The target was the type II toxin-antitoxin system RelE/ParE family toxin from Corynebacterium.

Target sequence: MAGGFMYRNQIRWYAPGGESDPVSKREFKALSKEGQGALGAKLKRLAKAEIGLQDLRHIRGEIYEVRVQVGGNHYRAMLIQDSPVHYIILSCFFKNQRKTPKTELQKAEQRLKNWRNRN

Starting minibinder sequence: MELTWEQKAVAFKRKYGKDFDKAYDAYADKVASGKATPEDRVMDALFGYFFFNQDELKPIINQ

A model of the two together, with the target as the first chain:
């Protein structure tokens, strides 16, 4: 359970070996404090069901993207809704350009395939 | 001198105590409704930071 929250939806983090090594959470924690704050605030709105997938940017297939900006700095999280009450954060990154890099989408797609193969 | 994000988060957790979740919801509601001041948006982000960093902040809070 991400951060111990008890909301309508759970925010879960992708790990290549299950929940023991949540790589997407490490990516989140590597963002600046401001980036973690802004991105975290939007993720908690998903957890509270104050926003849903219809409020996020659809990227491709099942993958949606949360976008936030602090000053000139752009932060993003790619995710899916894995059940009516679960979101899986596939990746987090700081964007040094204005568009999502192709390699970050490919990484998120590979992580989704791995998640589906284990679940 | 500006407090660190960690110091600010701890101070607000201590200030609100058992009302922390209610305060967090109030700032989040202001942002969602479009009525947030710049200060309200900073508070919302500070609560967002706290909720995803509780393990790191717990030892500081318990001092």
């Amino acid at each position: 359970m991400a951060g111990g929250f008890m909301y309508r939806n759970q925010i879960r983090w992708y790990a290549p070996g299950g929940e023991s090594d949540p790589v997407s959470k490490r990516e989140f924690k590597a963002l600046s404090k401001e980036g973690q704050g802004a991105l975290g605030a939007k993720l908690k709105r998903l957890a509270k069901a104050e926003i849903g997938l219809q409020d996020l940017r659809h990227i491709r297939g099942e993958i949606y993207e949360v976008r936030v900006q602090v000053g000139g700095n752009h932060y993003r999280a790619m995710l899916i809704q894995d059940s009516p009450v679960h979101y899986i954060i596939l990746s987090c990154f700081f964007k040094n350009q204005r568009k999502t890099p192709k390699t970050e989408l490919q990484k998120a797609e590979q992580r989704l395939k791995n998640w589906r193969n284990r679940n | 001198m500006e407090l660190t994000w960690e110091q600010k988060a701890v101070a607000f957790k201590r200030k609100y105590g058992k009302d922390f979740d209610k305060a967090y919801d109030a700032y989040a509601d202001k942002v969602a409704s479009g009525k947030a001041t710049p200060e309200d948006r900073v508070m919302d982000a500070l609560f967002g930071y706290f909720f995803f960093n509780q393990d790191e902040l717990k030892p500081i809070i318990n001092q």

All structures here were predicted, and all outcomes computed from their interfaces rather than measured.

## Design 1: Tyr49 to aspartate

Aspartate in place of Tyr49, in the binder's third helix, ranked worse than the start. The tyrosine had rested against the target's Lys33 and Gln36, and the variant could not be placed reliably. A short carboxylate probably cannot replace a broad ring there, even beside a lysine. The start remained the working design.

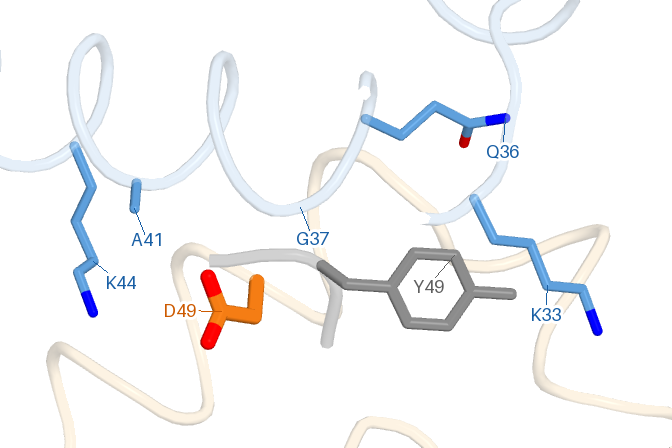
Aspartate (orange) in place of Tyr49 (gray), with target residues including Lys33 and Gln36 in blue. Here and below, any dashes link polar atoms that lie close in one sampled model; the text goes by what most predictions agree on, which may be fewer bonds.

## Design 2: Glu56 to tyrosine

Tyrosine in place of Glu56, also in helix 3, was predicted to destabilize the complex and was dropped. The glutamate had formed a salt bridge with the target's Lys29, which a neutral ring cannot do. The variant's pose was uncertain.

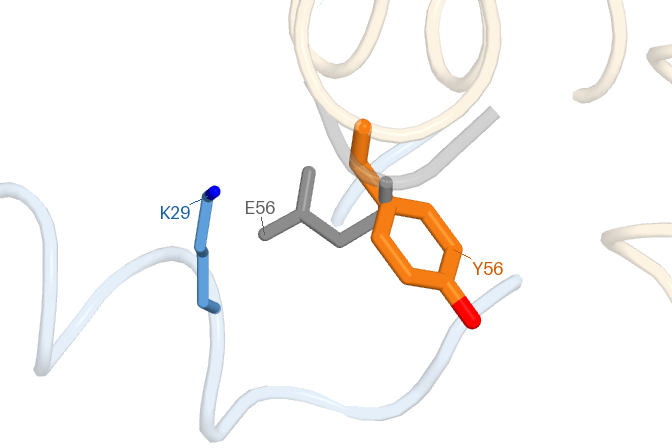
Tyrosine in place of Glu56, with the target's Lys29.

## Design 3: Gly48 to valine

With valine in place of Gly48 in helix 3, the modelled interface deteriorated. Glycine had just grazed the target's Gly37, Gly40, Ala41 and Lys44, suggesting little room for a branched side chain between the two helices. No dependable pose emerged, and glycine stayed.

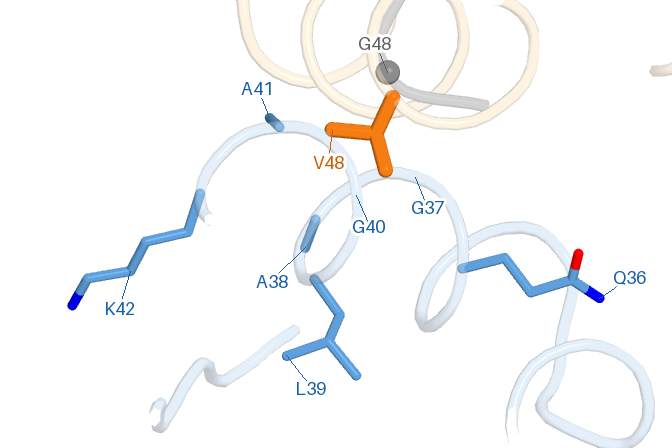
Valine in place of Gly48, overlaid on the earlier pose with the target's Gly37, Gly40 and Ala41.

## Design 4: Glu56 to histidine

Histidine in place of Glu56 was inferior by the score, so glutamate was retained. Histidine is mostly neutral and would offer the target's Lys29 no countercharge. That explanation is tentative, since the variant had no well-defined pose.

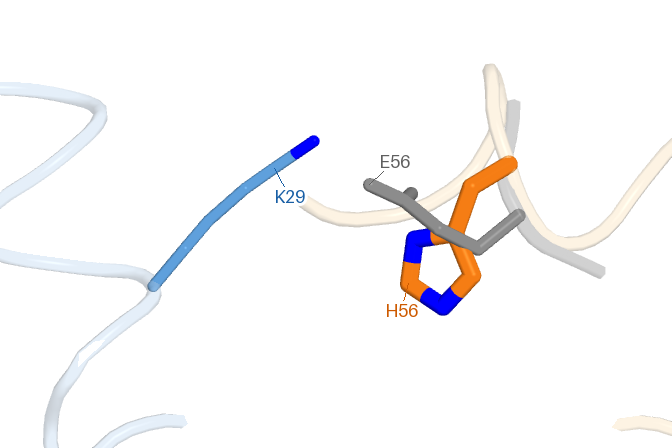
Histidine in place of Glu56, with the target's Lys29.

## Design 5: Gly48 to arginine

Arginine in place of Gly48 was expected to give a weaker binder and was set aside. As with valine, the complex could not be modelled with confidence. The two replacements differ greatly in chemistry but both add bulk, which points to crowding against the target helix around Gly40 and Ala41.

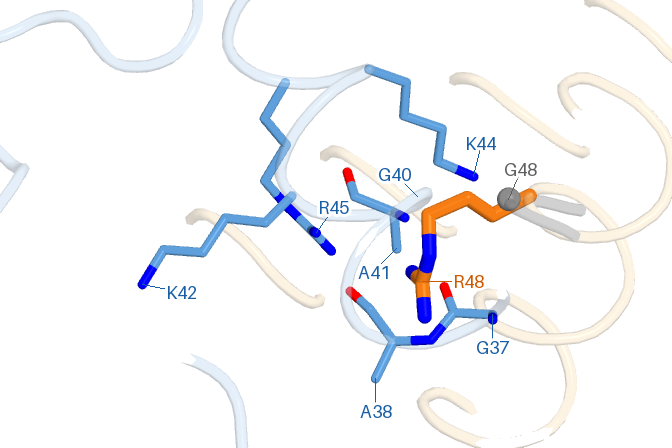
Arginine in place of Gly48, overlaid on the earlier pose with the target's Gly40, Ala41 and Lys44.

## Design 6: Trp5 to histidine

Histidine in place of Trp5, in helix 1, ranked worse. Tryptophan had lain against the target's Lys33 and Glu34, and the smaller ring probably covers less of their side chains, although its position was unresolved. Tryptophan was kept.

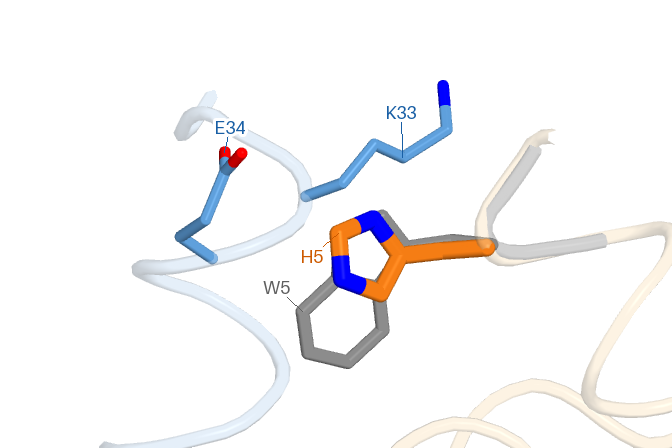
Histidine in place of Trp5, overlaid on the earlier pose with the target's Lys33 and Glu34.

## Design 7: Ala28 to glutamine

The modelled interface deteriorated with glutamine in place of Ala28, in helix 2. Alanine had made only light contact with the target's Arg45, Lys48 and Glu50. A longer polar side chain may fit poorly among them, but there was no reliable pose to confirm this. Alanine stayed.

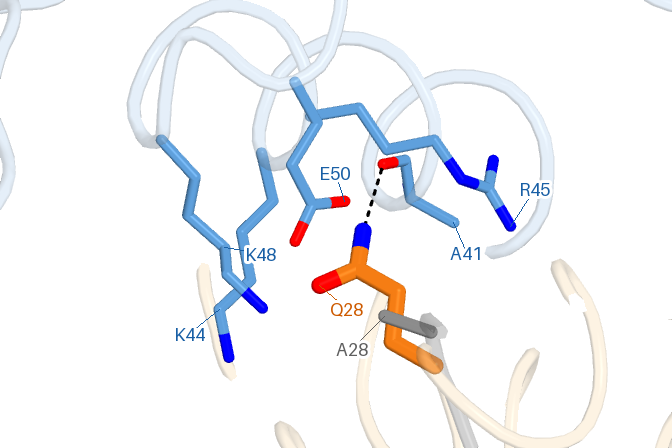
Glutamine in place of Ala28, with the target's Arg45, Lys48 and Glu50.

## Design 8: Glu6 to leucine

Leucine in place of Glu6, in helix 1, was predicted to destabilize the complex. The edit removed the charge that had paired with the target's Lys33, a likely cost, and left the binder's placement in doubt. The working design was still the start.

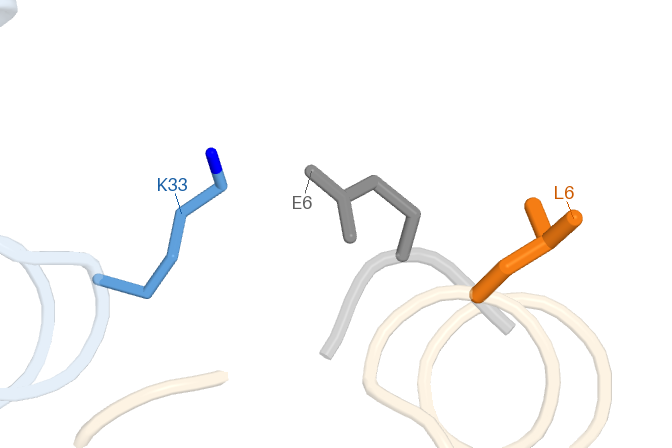
Leucine in place of Glu6, overlaid on the earlier pose with the target's Lys33.

## Design 9: Pro38 to glutamate

Glutamate in place of Pro38, in helix 3, ranked better and entered the working design. Neither residue touched the target consistently, and the binder's Glu56 lost its salt bridge to the target's Lys29, so the contacts do not explain the gain. Extra negative charge may suit this lysine-rich site.

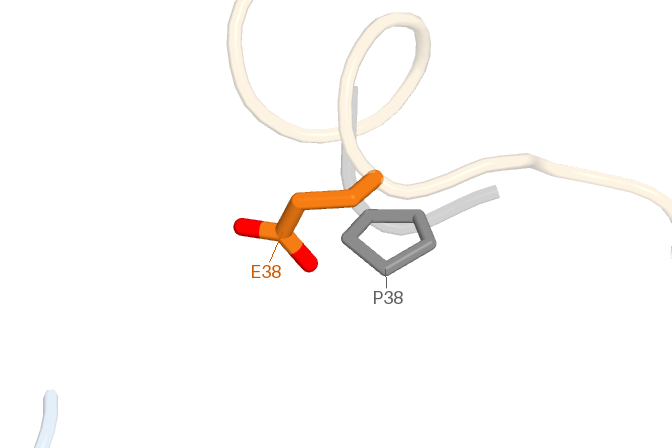
Glutamate in place of Pro38, with no target residue near enough to draw.

## Design 10: Ala32 to glutamate

With glutamate in place of Ala32 in helix 2, the modelled interface improved. Alanine had only brushed the target's Arg45 and Glu50. Glutamate lay along Arg45 and formed salt bridges with it and the target's Lys42, plausibly because it had both the reach and the complementary charge.

Elsewhere, the binder's Asp21 gained a hydrogen bond to the target's Tyr7 and a salt bridge to its Lys44. Less favorably, the binder's Asp25 approached the target's like-charged Glu50, and the binder's Asp29 lost a bridge to the target's Lys48. Glu32 was carried forward with Glu38.

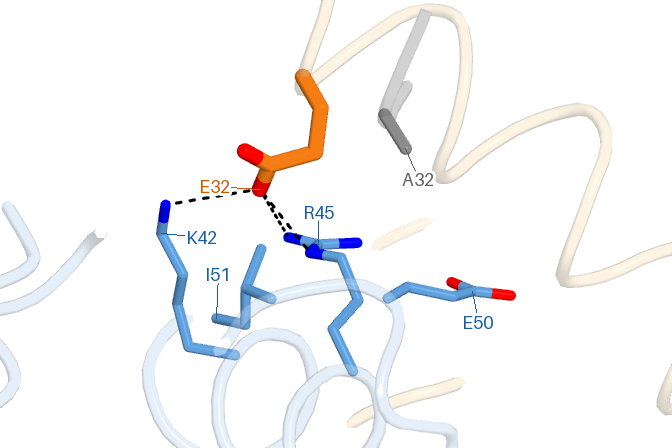
Glutamate in place of Ala32, with the target's Lys42, Arg45, Glu50 and Ile51.

## Design 11: Ala28 to serine

Serine in place of Ala28 was far inferior by the score and was discarded. It kept alanine's contact with the target's Arg45 and added a hydrogen bond to it, but the pose shifted. Despite some new packing elsewhere, the binder's Asp21 lost its bonds to the target's Tyr7 and Lys44, and the binder's Glu32 lost its bridge to the target's Lys42. The rearrangement apparently cost more than the hydrogen bond returned.

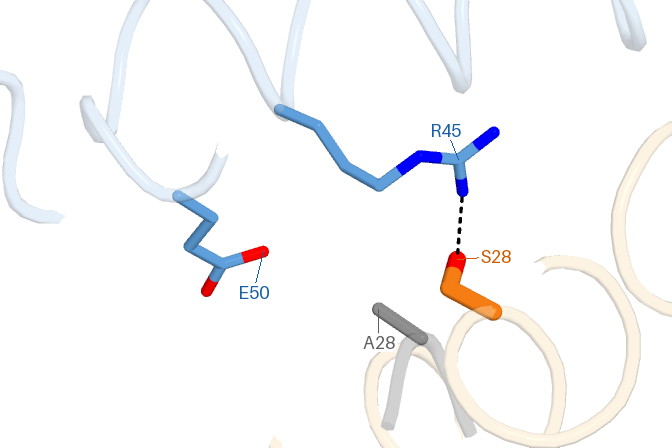
Serine in place of Ala28, with the target's Arg45 and Glu50.

## Design 12: Phe51 to tyrosine

Tyrosine in place of Phe51, in helix 3, was expected to make a much stronger binder, and it joined the working design. Phenylalanine had contacted the target's Tyr7 and Lys44, whereas tyrosine kept only Lys44. The binder's Trp5, Glu6 and Glu32 gained packing against the target's Glu34, Lys33 and Ile51, respectively, while the binder's Asp21 lost its bonds to Tyr7 and Lys44. The hydroxyl had no identified partner, so the benefit may have come from better seating of the whole binder.

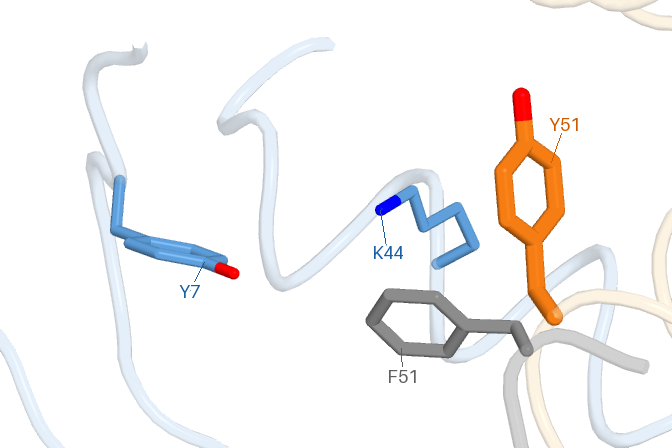
Tyrosine in place of Phe51, with the target's Tyr7 and Lys44.

## Design 13: Asp44 to alanine

Alanine in place of the binder's Asp44, in helix 3, was predicted to destabilize the complex greatly. A salt bridge to the target's Arg45 gave way to a glancing contact with its Gly37, and the binder moved. Helix 2 found new polar partners, but the binder's Trp5 and Glu6 lost their hold on the target's Glu34 and Lys33. Aspartate, which seems to anchor the pose, was retained.

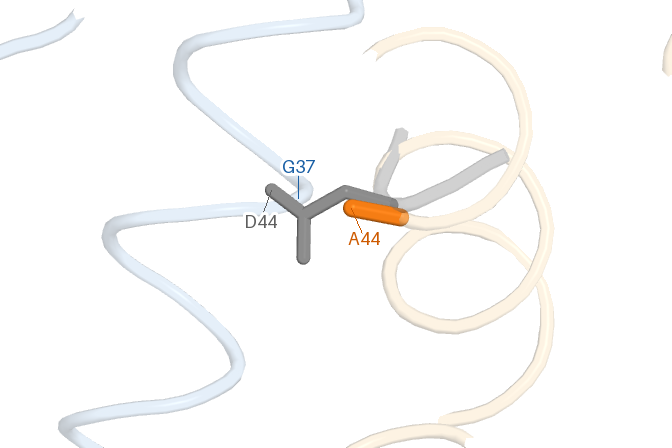
Alanine in place of Asp44, with the target's Gly37 and the old binder overlaid on the new pose.

## Design 14: Tyr49 to glutamate

Glutamate in place of Tyr49 ranked far worse and was not kept. Like aspartate, it yielded no trustworthy pose. The target's Lys33 and Gln36 appear to favor a ring's packing surface here over an acid of either length.

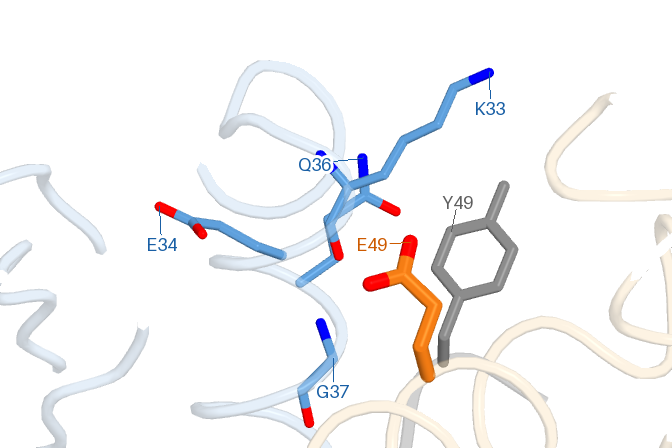
Glutamate in place of Tyr49, overlaid on the earlier pose with the target's Lys33 and Gln36.

## Design 15: Ala28 to tryptophan

With tryptophan in place of Ala28, the modelled interface deteriorated sharply. The ring extended the contact from the target's Arg45 to its Glu50 and Ile51, but the binder's Glu32 lost its bridge to Arg45 and its packing against Ile51. Tryptophan probably competed for space with this neighbor, a helical turn away. Alanine remained.

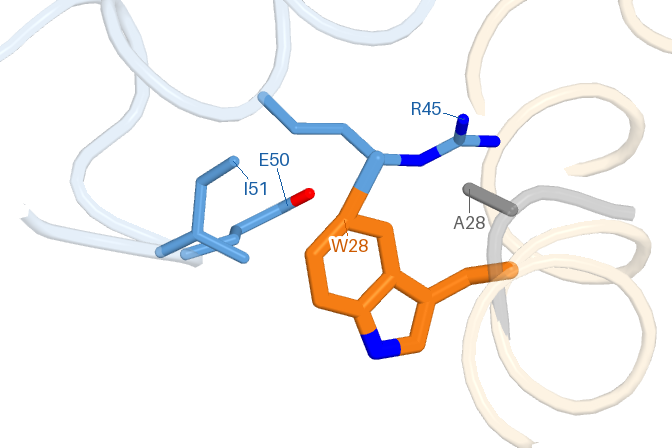
Tryptophan in place of Ala28, with the target's Arg45, Glu50 and Ile51.

## Design 16: Tyr51 to leucine

Leucine in place of Tyr51 was expected to give a much weaker binder and was rejected. It scarcely reached the target's Lys44, against which tyrosine had packed. The binder's Tyr24, Phe52 and Asn53 also lost contacts with the target's Lys44, Trp13 and Gln36, respectively, suggesting that the ring supported the surrounding interface.

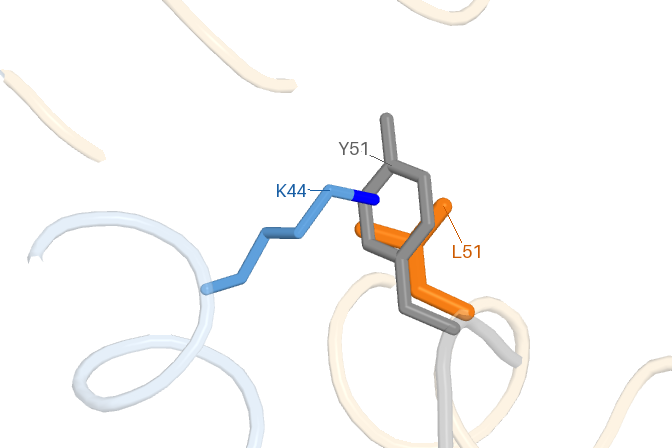
Leucine in place of Tyr51, with the target's Lys44.

## What the predictions favor

Design 12, carrying Glu32, Glu38 and Tyr51, was the best overall. It ranked far better than the start, and its interface was predicted with confidence.

Final sequence: MELTWEQKAVAFKRKYGKDFDKAYDAYADKVESGKATEEDRVMDALFGYFYFNQDELKPIINQ

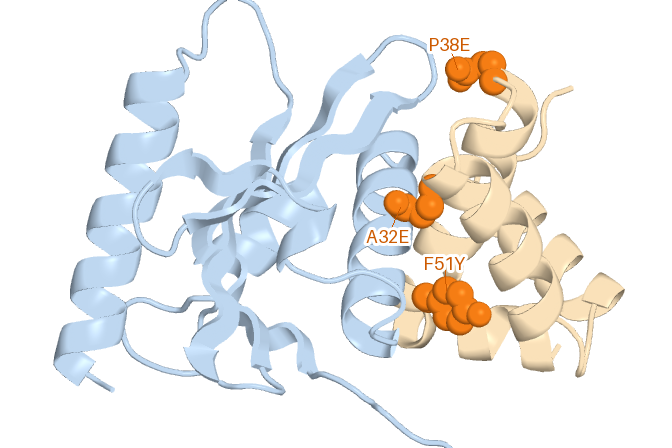
The final complex, with the target pale blue, the binder pale orange and side chains that differ from the start as orange spheres.

The predictions favor binder acids facing the target's basic residues: Glu32 at Lys42 and Arg45, Asp44 at Arg45, Glu6 at Lys33, and Glu56 at Lys29, a bridge present again in the final model. Glutamate is also preferred to proline at binder position 38, where that model showed a hydrogen bond to the backbone of the target's Gly71.

They also favor aromatic rings against the target's long side chains: the binder's Trp5 and Tyr49 around Lys33, and Tyr51 on Lys44. The binder's Tyr24, Phe52 and Asn53 were never varied but helped form the interface, with Phe52 nestled against the target's Trp13, Phe28 and Leu43.

Close to the target helix, the predictions favor keeping the binder's Gly48 and Ala28. They disfavor added bulk at either position, a hydroxyl at 28, acids at 49, leucine at 51, and uncharged replacements for the acids at 6, 44 and 56.